Interviewer: The target is the DsrH protein from Bermanella: MSHSNNLHLVQRSPFTHSSLKDCLNVASENDSILLMQDGVFALQQSLNPKQAIYAIKADCLARGLDTNLQNVQYLSMDEMVTLCSQHKQSISWF

The starting nanobody, numbered sequentially along its chain, is: QVQLVESGGGLVQAGDSLTLSCAASGRTSFIGGMGWFRQHPGKEREFVASIRLIDGNTYYADSVKGRFTISRDDVKNMVYLQMNSLKPEDTAVYYCAASQTNEGLTSAEVYLYWGQGTQVTVSS

Co-folded model of the target and the binder:
């Protein structure tokens, strides 16, 4: 199934935890990655994953991060709920 | 990895309506926003309308507000531009564009994928 479409919720900074690294080791190309809470600090790295990248806009703004990356979709919490409903399942990494 | 094909352009008289269509194919699930730009002869492309795909919010250039409507069909992967009350100054090549982000959708800089363009000519 080309849409074995898991949504991976990454909540910890890649600078302090292995959550993003572990997520990327198991995510398929058709999965999506949602960065939230301290996970948004991953956007300070050069990210070139094959998966679609989303970030919670409020979490970025609260941490002083720009919301202008051209390969990232920035979401409200209501839009996160919509995104979850569009995926087969959600997997949290914290 | 995304291909965009416009259609629906042509020659019309001032006051007429016209609908442009844009078919998206390829890795369309990565698209966060789509839009329409136009290029008048001898000028740079200018923003016309865009739609944010996660929630359907729309944005319009002031010069087209109230006359143009952007809409989408998610099943067909189509975006439309309904152009009403056309004026000679609407004459341009119209381009469909797609972005991987959903921020800054009124700026051409965020759009990575572009169609070939379709000519719209409005005669008086």
């Amino acid at each position: 199934m080309s849409h074995s479409n898991n949504l991976h919720l990454v909540q910890r900074s890649p600078f302090t935890h292995s959550s993003l690294k572990d997520c990327l080791n198991v995510a398929s190309e058709n999965d999506s990655i949602l960065l939230m809470q301290d996970g948004v600090f991953a956007l300070q790295q050069s990210l070139n994953p094959k998966q679609a990248i989303y970030a919670i806009k409020a979490d970025c703004l609260a941490r002083g991060l720009d919301t202008n990356l051209q390969n990232v979709q920035y979401l409200s919490m209501d839009e996160m709920v919509t995104l979850c409903s569009q995926h087969k399942q959600s997997i949290s990494w914290f | 990895q995304v291909q965009l094909v416009e259609s629906g352009g042509g020659l019309v008289q001032a006051g007429d309506s016209l609908t442009l269509s844009c078919a998206a194919s390829g890795r369309t699930s990565f698209i966060g926003g789509m839009g329409w730009f136009r290029q008048h002869p001898g000028k740079e492309r200018e923003f016309v309308a865009s739609i944010r795909l996660i929630d359907g919010n729309t944005y319009y250039a002031d010069s087209v507000k109230g006359r143009f409507t952007i809409s989408r069909d998610d099943v067909k992967n189509m975006v439309y531009l309904q152009m009403n009350s056309l004026k000679p100054e609407d004459t341009a090549v119209y381009y469909c564009a797609a972005s991987q982000t959903n921020e800054g959708l009124t700026s051409a800089e965020v759009y990575l994928y572009w169609g070939q363009g379709t000519q719209v000519t409005v005669s008086s």

Designer: All structures and binding outcomes here are computed predictions, and none has been measured.

Interviewer: The first trial is T101V+L112R, in the nanobody's CDR3. Thr101 hydrogen-bonds to the target's backbone at Leu69, Gln70 and Val72, while Leu112 grazes Gln70.

Designer: It ranks lower than the parent. Val101 rests against Gln70 without those hydrogen bonds, and Arg112 finds no steady partner. Losing threonine's hydroxyl probably matters, though neither change is isolated.

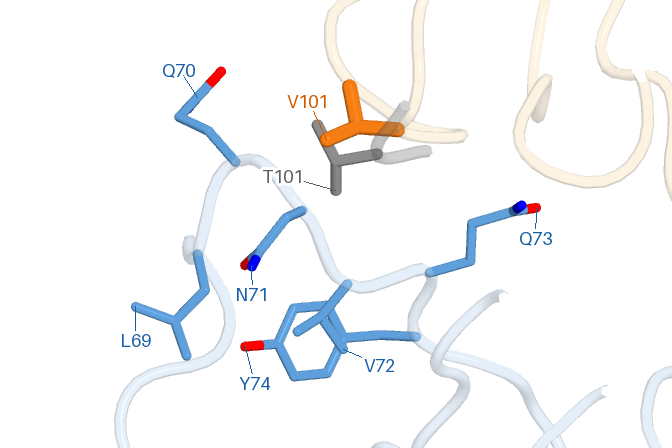
T101V near target Leu69 to Tyr74, with the old side chain gray, the new one orange and target residues blue. Here and below, any dashes link polar atoms that lie close in one sampled model; some don't hold up in repeat predictions, and the text doesn't count them.

Interviewer: What about N102S? Asn102 lies against target Gln73 and hydrogen-bonds to the backbone of Tyr74.

Designer: That is a far poorer predicted binder, with no reliable placement. Serine may be too short to reach that backbone.

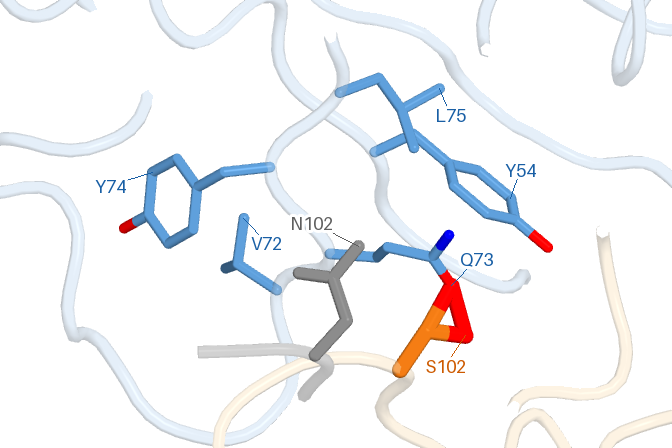
N102S beside target Val72 to Leu75.

Interviewer: In CDR2, Asp55 sits near the target's Glu79, which is also negative. How does D55N fare?

Designer: It ranks higher and becomes the parent. Asn55 touches Glu79 and hydrogen-bonds to it. The amide likely replaces repulsion with attraction while keeping nearly the same shape.

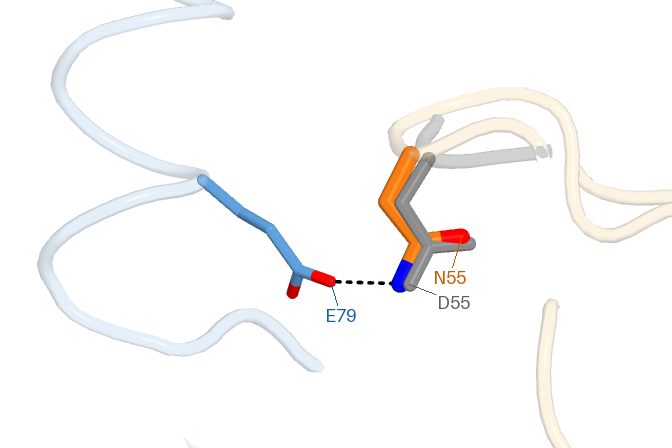
D55N with target Glu79.

Interviewer: And E103W? Glu103 forms a salt bridge with target Lys57 and leans on Tyr74.

Designer: The ranking falls sharply, and no convincing complex emerges. Tryptophan cannot supply the charge that pairs with Lys57, and its bulk may be hard to fit.

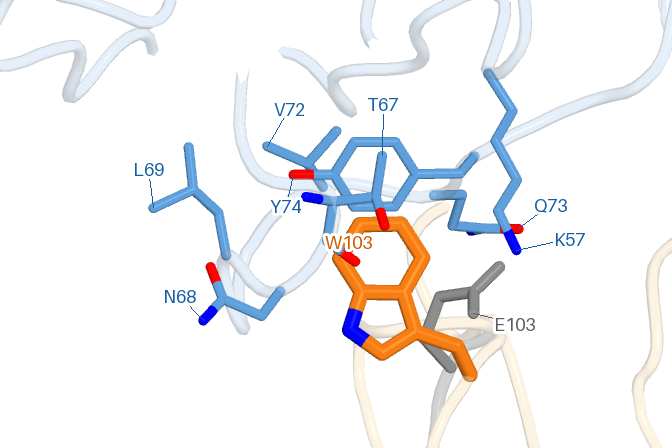
E103W overlaid on the parent's pose, near target Lys57 and Tyr74.

Interviewer: F30E+M34S alters CDR1. Phe30 covers target Lys50, Gln51 and Ala52, while Met34 has no lasting target contact.

Designer: This ranks far lower, with an uncertain binding position. Glutamate may cover that patch poorly, or shrinking Met34, which normally points into a nanobody's core, may unsettle the loop.

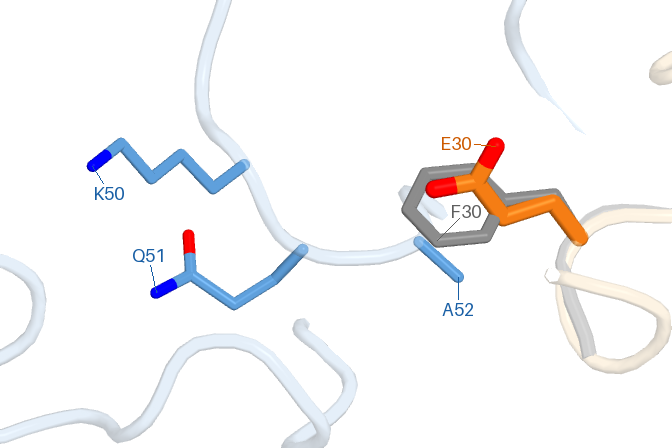
F30E overlaid on the parent's pose, beside target Lys50, Gln51 and Ala52.

Interviewer: What of F30L+G32K, changing the same phenylalanine and a glycine that brushes target Gln73?

Designer: It is a much poorer predicted binder, without a dependable pose. Lysine could crowd the space that glycine leaves open, but leucine may share the blame.

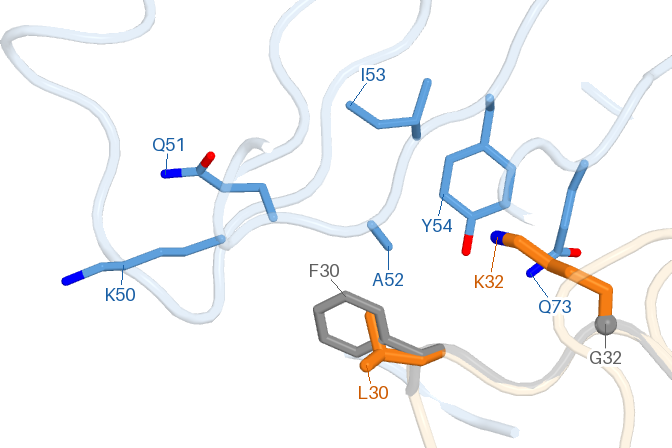
F30L+G32K overlaid on the parent's pose, near target Lys50 to Tyr54 and Gln73.

Interviewer: Q100N shortens a CDR3 residue in light contact with target Gln70, Asn71 and Gln73. What happens?

Designer: The ranking is essentially unchanged, so the parent stays. Asn100 skims those residues and Val72, and the nanobody's Phe30 gains a backbone hydrogen bond to Gln73. Either amide seems acceptable at such a loose contact.

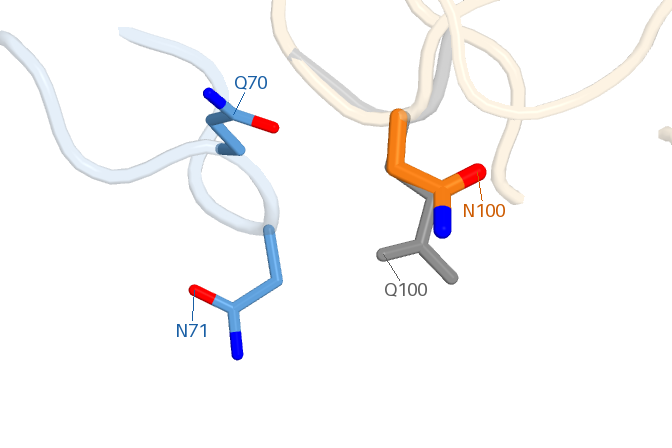
Q100N beside target Gln70 and Asn71.

Interviewer: How about F30I+T101R? Phe30 covers the target's Lys50 to Ala52, and Thr101 bonds to its Leu69 to Val72 loop.

Designer: They rank far below the parent. Ile30 holds only Ala52, and Arg101 touches Gln70 without the hydrogen bonds. Asn102 and Glu103 stop packing against target Tyr74. The nanobody's Asp74 now bonds to target Met1, which apparently cannot offset the losses in both loops.

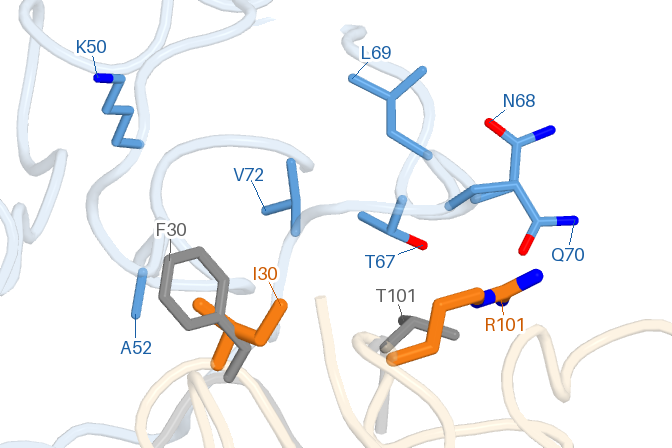
F30I+T101R near target Lys50, Ala52 and Thr67 to Gln70.

Interviewer: And T101I alone, at that same backbone-binding threonine?

Designer: Predicted binding is much poorer, and the pose is unresolved. Isoleucine branches like threonine but is larger and lacks a hydroxyl, suggesting that this site needs a small hydrogen-bonding group.

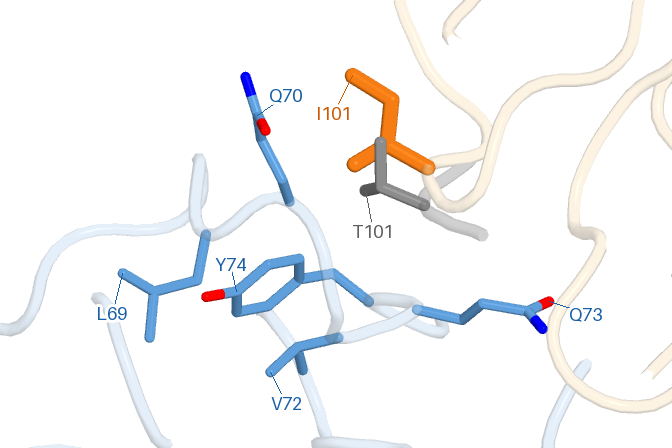
T101I near target Leu69, Gln70 and Val72.

Interviewer: F30R+L53F changes the ring over target Lys50 to Ala52, and a CDR2 leucine with no steady target contact. The result?

Designer: It is a better predicted binder, and both changes carry forward. Arg30 lies against Gln51 and Ala52, while Phe53 still has no stable partner on the target. Arginine's long chain and polar tip may suit this polar patch, or Phe53 may support its own loop. The contacts don't settle which helps.

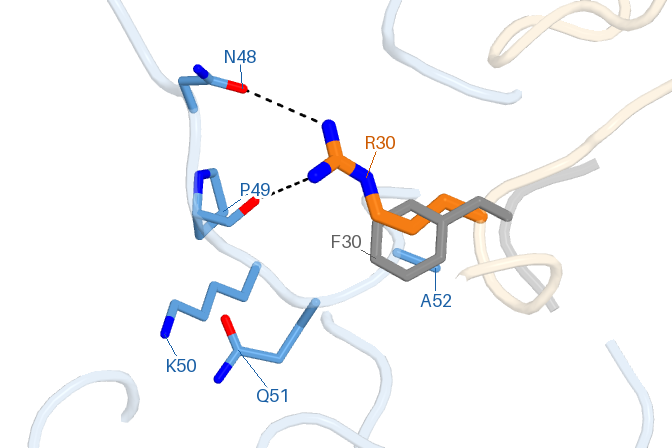
F30R beside target Asn48 to Ala52.

Interviewer: What does N102V do? In this parent, Asn102 packs against target Gln73 and Tyr74 and bonds to the latter's backbone.

Designer: It ranks much lower. Val102 retains only Gln73. Thr101 also loses its bond to target Leu69, and the nanobody's Arg27 loses its salt bridge to target Glu29. Valine's side chain cannot hydrogen-bond, which probably loosens the neighbouring contacts too.

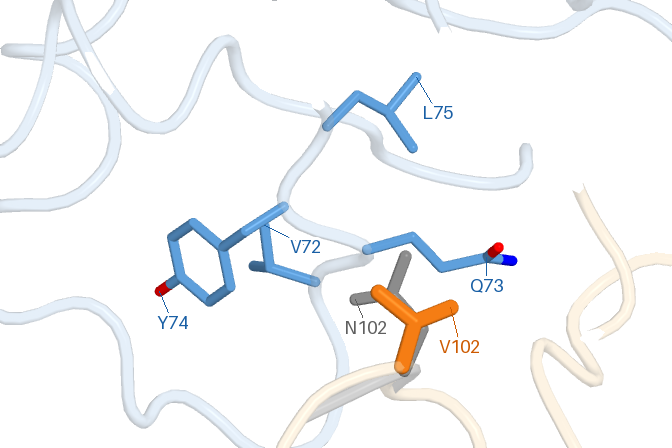
N102V beside target Val72 to Leu75.

Interviewer: Consider R52K+T101I. Arg52, in CDR2, bonds to the target's Tyr74 backbone and pairs with Glu79, while Thr101 grips the loop around Gln70.

Designer: This is a far poorer predicted binder. Lys52 keeps the salt bridge and Ile101 still touches Gln70, but both lose their bonds to the target's backbone. Packing on Tyr74 and Leu75 also recedes, although the nanobody's Ile54 gains a backbone bond to target Gln86. T101I was damaging alone, so lysine's share is unclear.

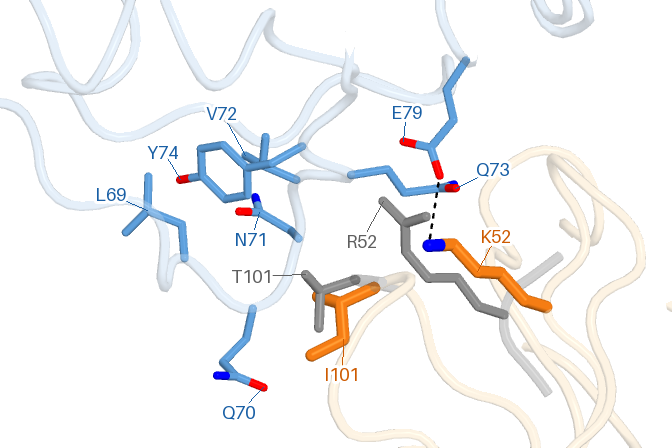
R52K+T101I near target Leu69 to Tyr74 and Glu79.

Interviewer: And S29W, at a CDR1 serine that only skims target Ala52?

Designer: It ranks about level, and the parent is kept. Trp29 hydrogen-bonds to the target's backbone at Glu29 and Lys50 and rests on Glu29 and Asn30. The added contacts don't explain the flat result.

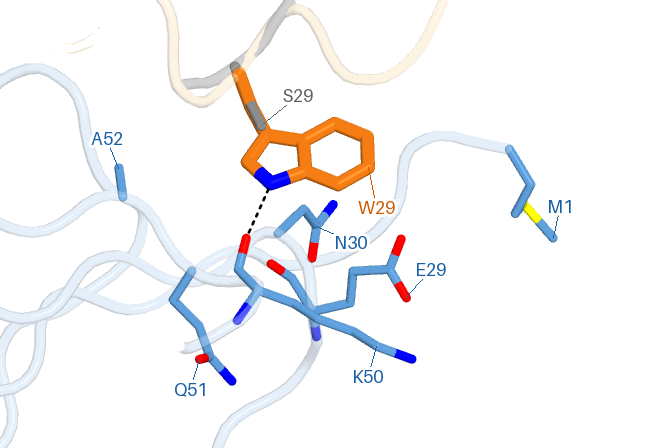
S29W near target Glu29, Asn30 and Lys50 to Ala52.

Interviewer: In R30I+E103Q, the arginine was lying on target Gln51 and Ala52, and the glutamate was meeting Lys57 and Tyr74. How does it do?

Designer: It drops far down the ranking and has no trustworthy pose. Glutamine keeps glutamate's shape without its charge, which would fit a need for the Lys57 salt bridge, but Ile30 could also be responsible.

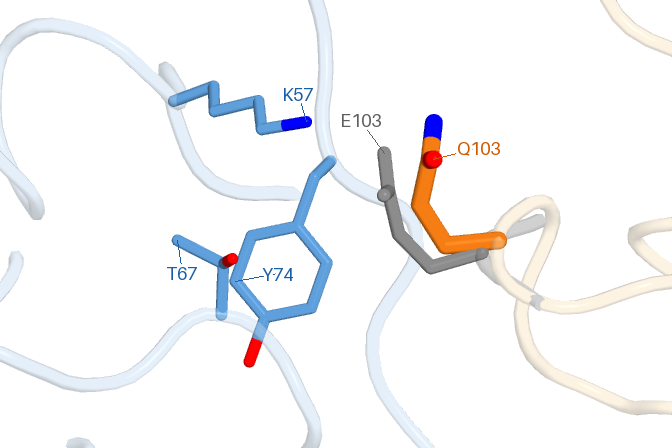
E103Q overlaid on the parent's pose, with target Lys57, Thr67 and Tyr74.

Interviewer: What about R52N+N55H? Both old residues engage target Glu79, and Arg52 also reaches the Tyr74 backbone.

Designer: Predicted binding is far poorer, with no settled arrangement. Asparagine lacks arginine's reach and charge, and histidine may fit Glu79 less well. Their effects cannot be separated.

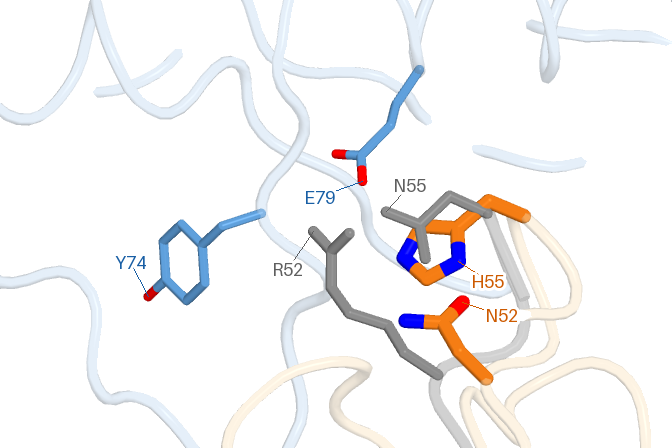
R52N+N55H near target Tyr74 and Glu79.

Interviewer: N102K replaces the asparagine that lies along target Gln73 and bonds to Tyr74. What follows?

Designer: A much lower rank, and no clear docking position. Lysine can donate hydrogen bonds, but is probably too long here. Together with serine and valine, it suggests that both the length and the amide of asparagine matter.

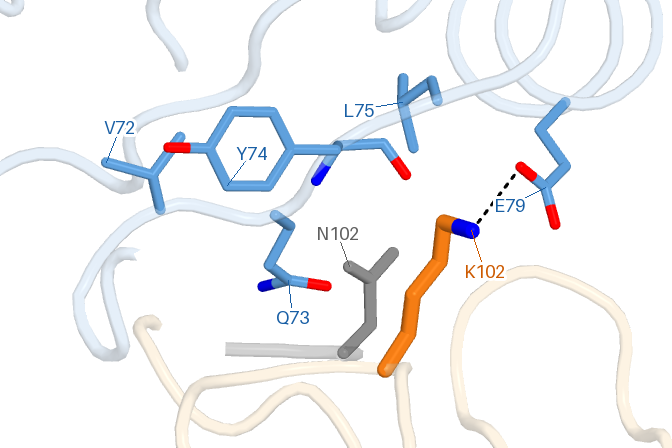
N102K near target Val72 to Leu75 and Glu79.

Interviewer: How does R27Y+G32S fare in CDR1? Arg27 pairs with target Glu29, and Gly32 just brushes Gln73.

Designer: It ranks well below the parent, a large drop. Tyr27 gives up the salt bridge and merely grazes target Lys50, while Ser32 presses on Gln73. Glu103 gains packing on target Lys57, but Arg30 leaves Ala52, and Ile54 leaves Leu75 and Leu83. Either change might be shifting the nanobody.

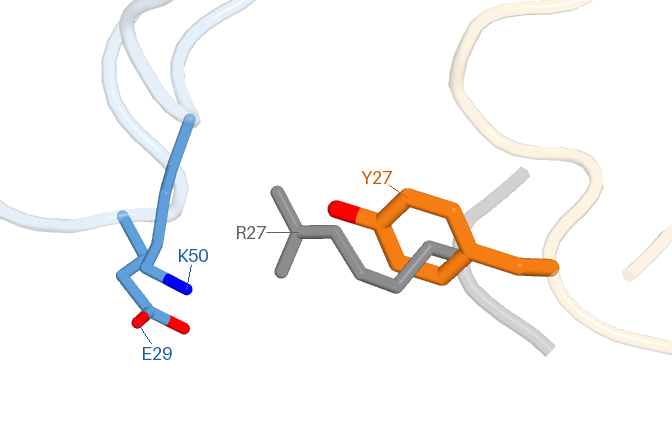
R27Y with target Glu29 and Lys50.

Interviewer: And G32S by itself, at that glycine beside target Gln73?

Designer: It too is a far poorer predicted binder, so the previous drop needn't involve Tyr27. Ser32 packs against Gln73 and Glu103 against Lys57, but Arg30 loses both target Gln51 and Ala52. Even a small side chain seems to displace CDR1, perhaps because the loop needs glycine's flexibility or the room it leaves.

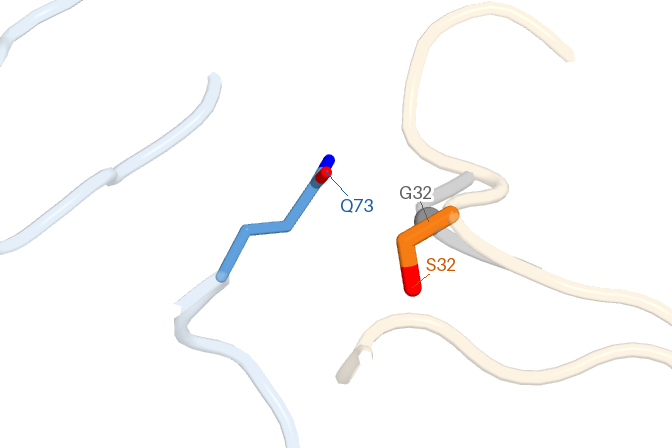
G32S beside target Gln73.

Interviewer: What about R52K alone, where arginine reaches both target Glu79 and the Tyr74 backbone?

Designer: That ranks lower. Lys52 preserves the salt bridge but loses the backbone bond. Arginine's broad, forked tip can apparently serve both partners, which lysine's single amino group does not.

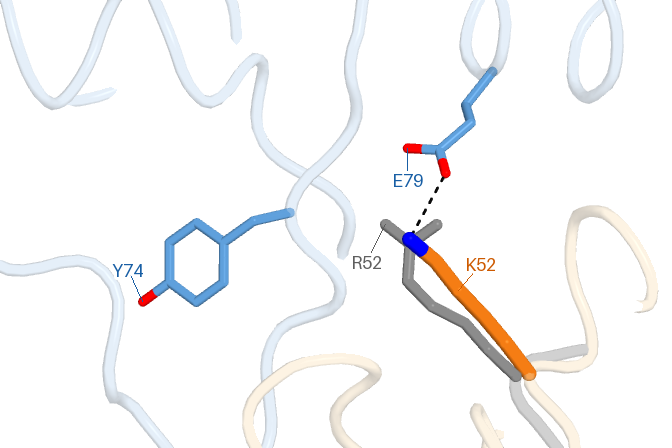
R52K with target Tyr74 and Glu79.

Interviewer: Which design is best overall?

Designer: The one carrying F30R+L53F+D55N. It ranks far higher than the start, with a confidently modelled interface: QVQLVESGGGLVQAGDSLTLSCAASGRTSRIGGMGWFRQHPGKEREFVASIRFINGNTYYADSVKGRFTISRDDVKNMVYLQMNSLKPEDTAVYYCAASQTNEGLTSAEVYLYWGQGTQVTVSS

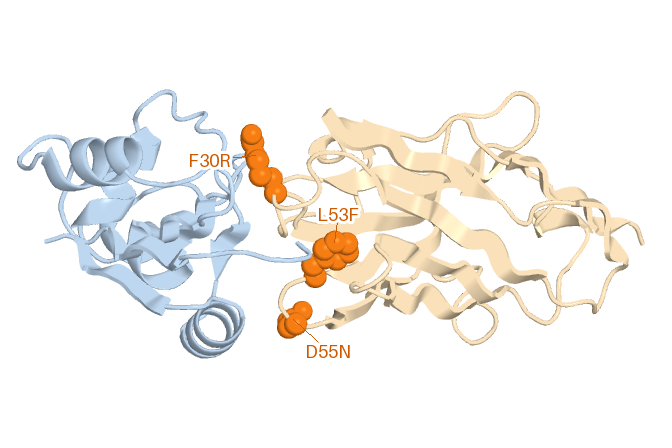
The final complex, with the target pale blue, the nanobody pale orange and the changed side chains as orange spheres.

Interviewer: What does this target want from a binder?

Designer: The predictions favor precise hydrogen bonds to the target's backbone from Leu69 to Tyr74. On the nanobody, that means a small hydroxyl side chain at Thr101, a short amide at Asn102, and Arg52, which also pairs with target Glu79. Neutral Asn55 suits Glu79 too, and acidic Glu103 complements target Lys57.

Around these, the modelled interface has hydrophobic Ile54 against target Leu75 and Leu83, Arg27 paired with target Glu29, and Arg30 over target Gln51 and Ala52, though Arg30's benefit is never separated from Phe53's. Binder positions 29 and 100 tolerate the substitutions tried.

The predictions disfavor an acid at binder position 55, a side chain at 32, even serine's, and hydrophobic replacements for the polar residues at 101 to 103. Extra contacts alone bring no expected gain, especially when they displace existing ones.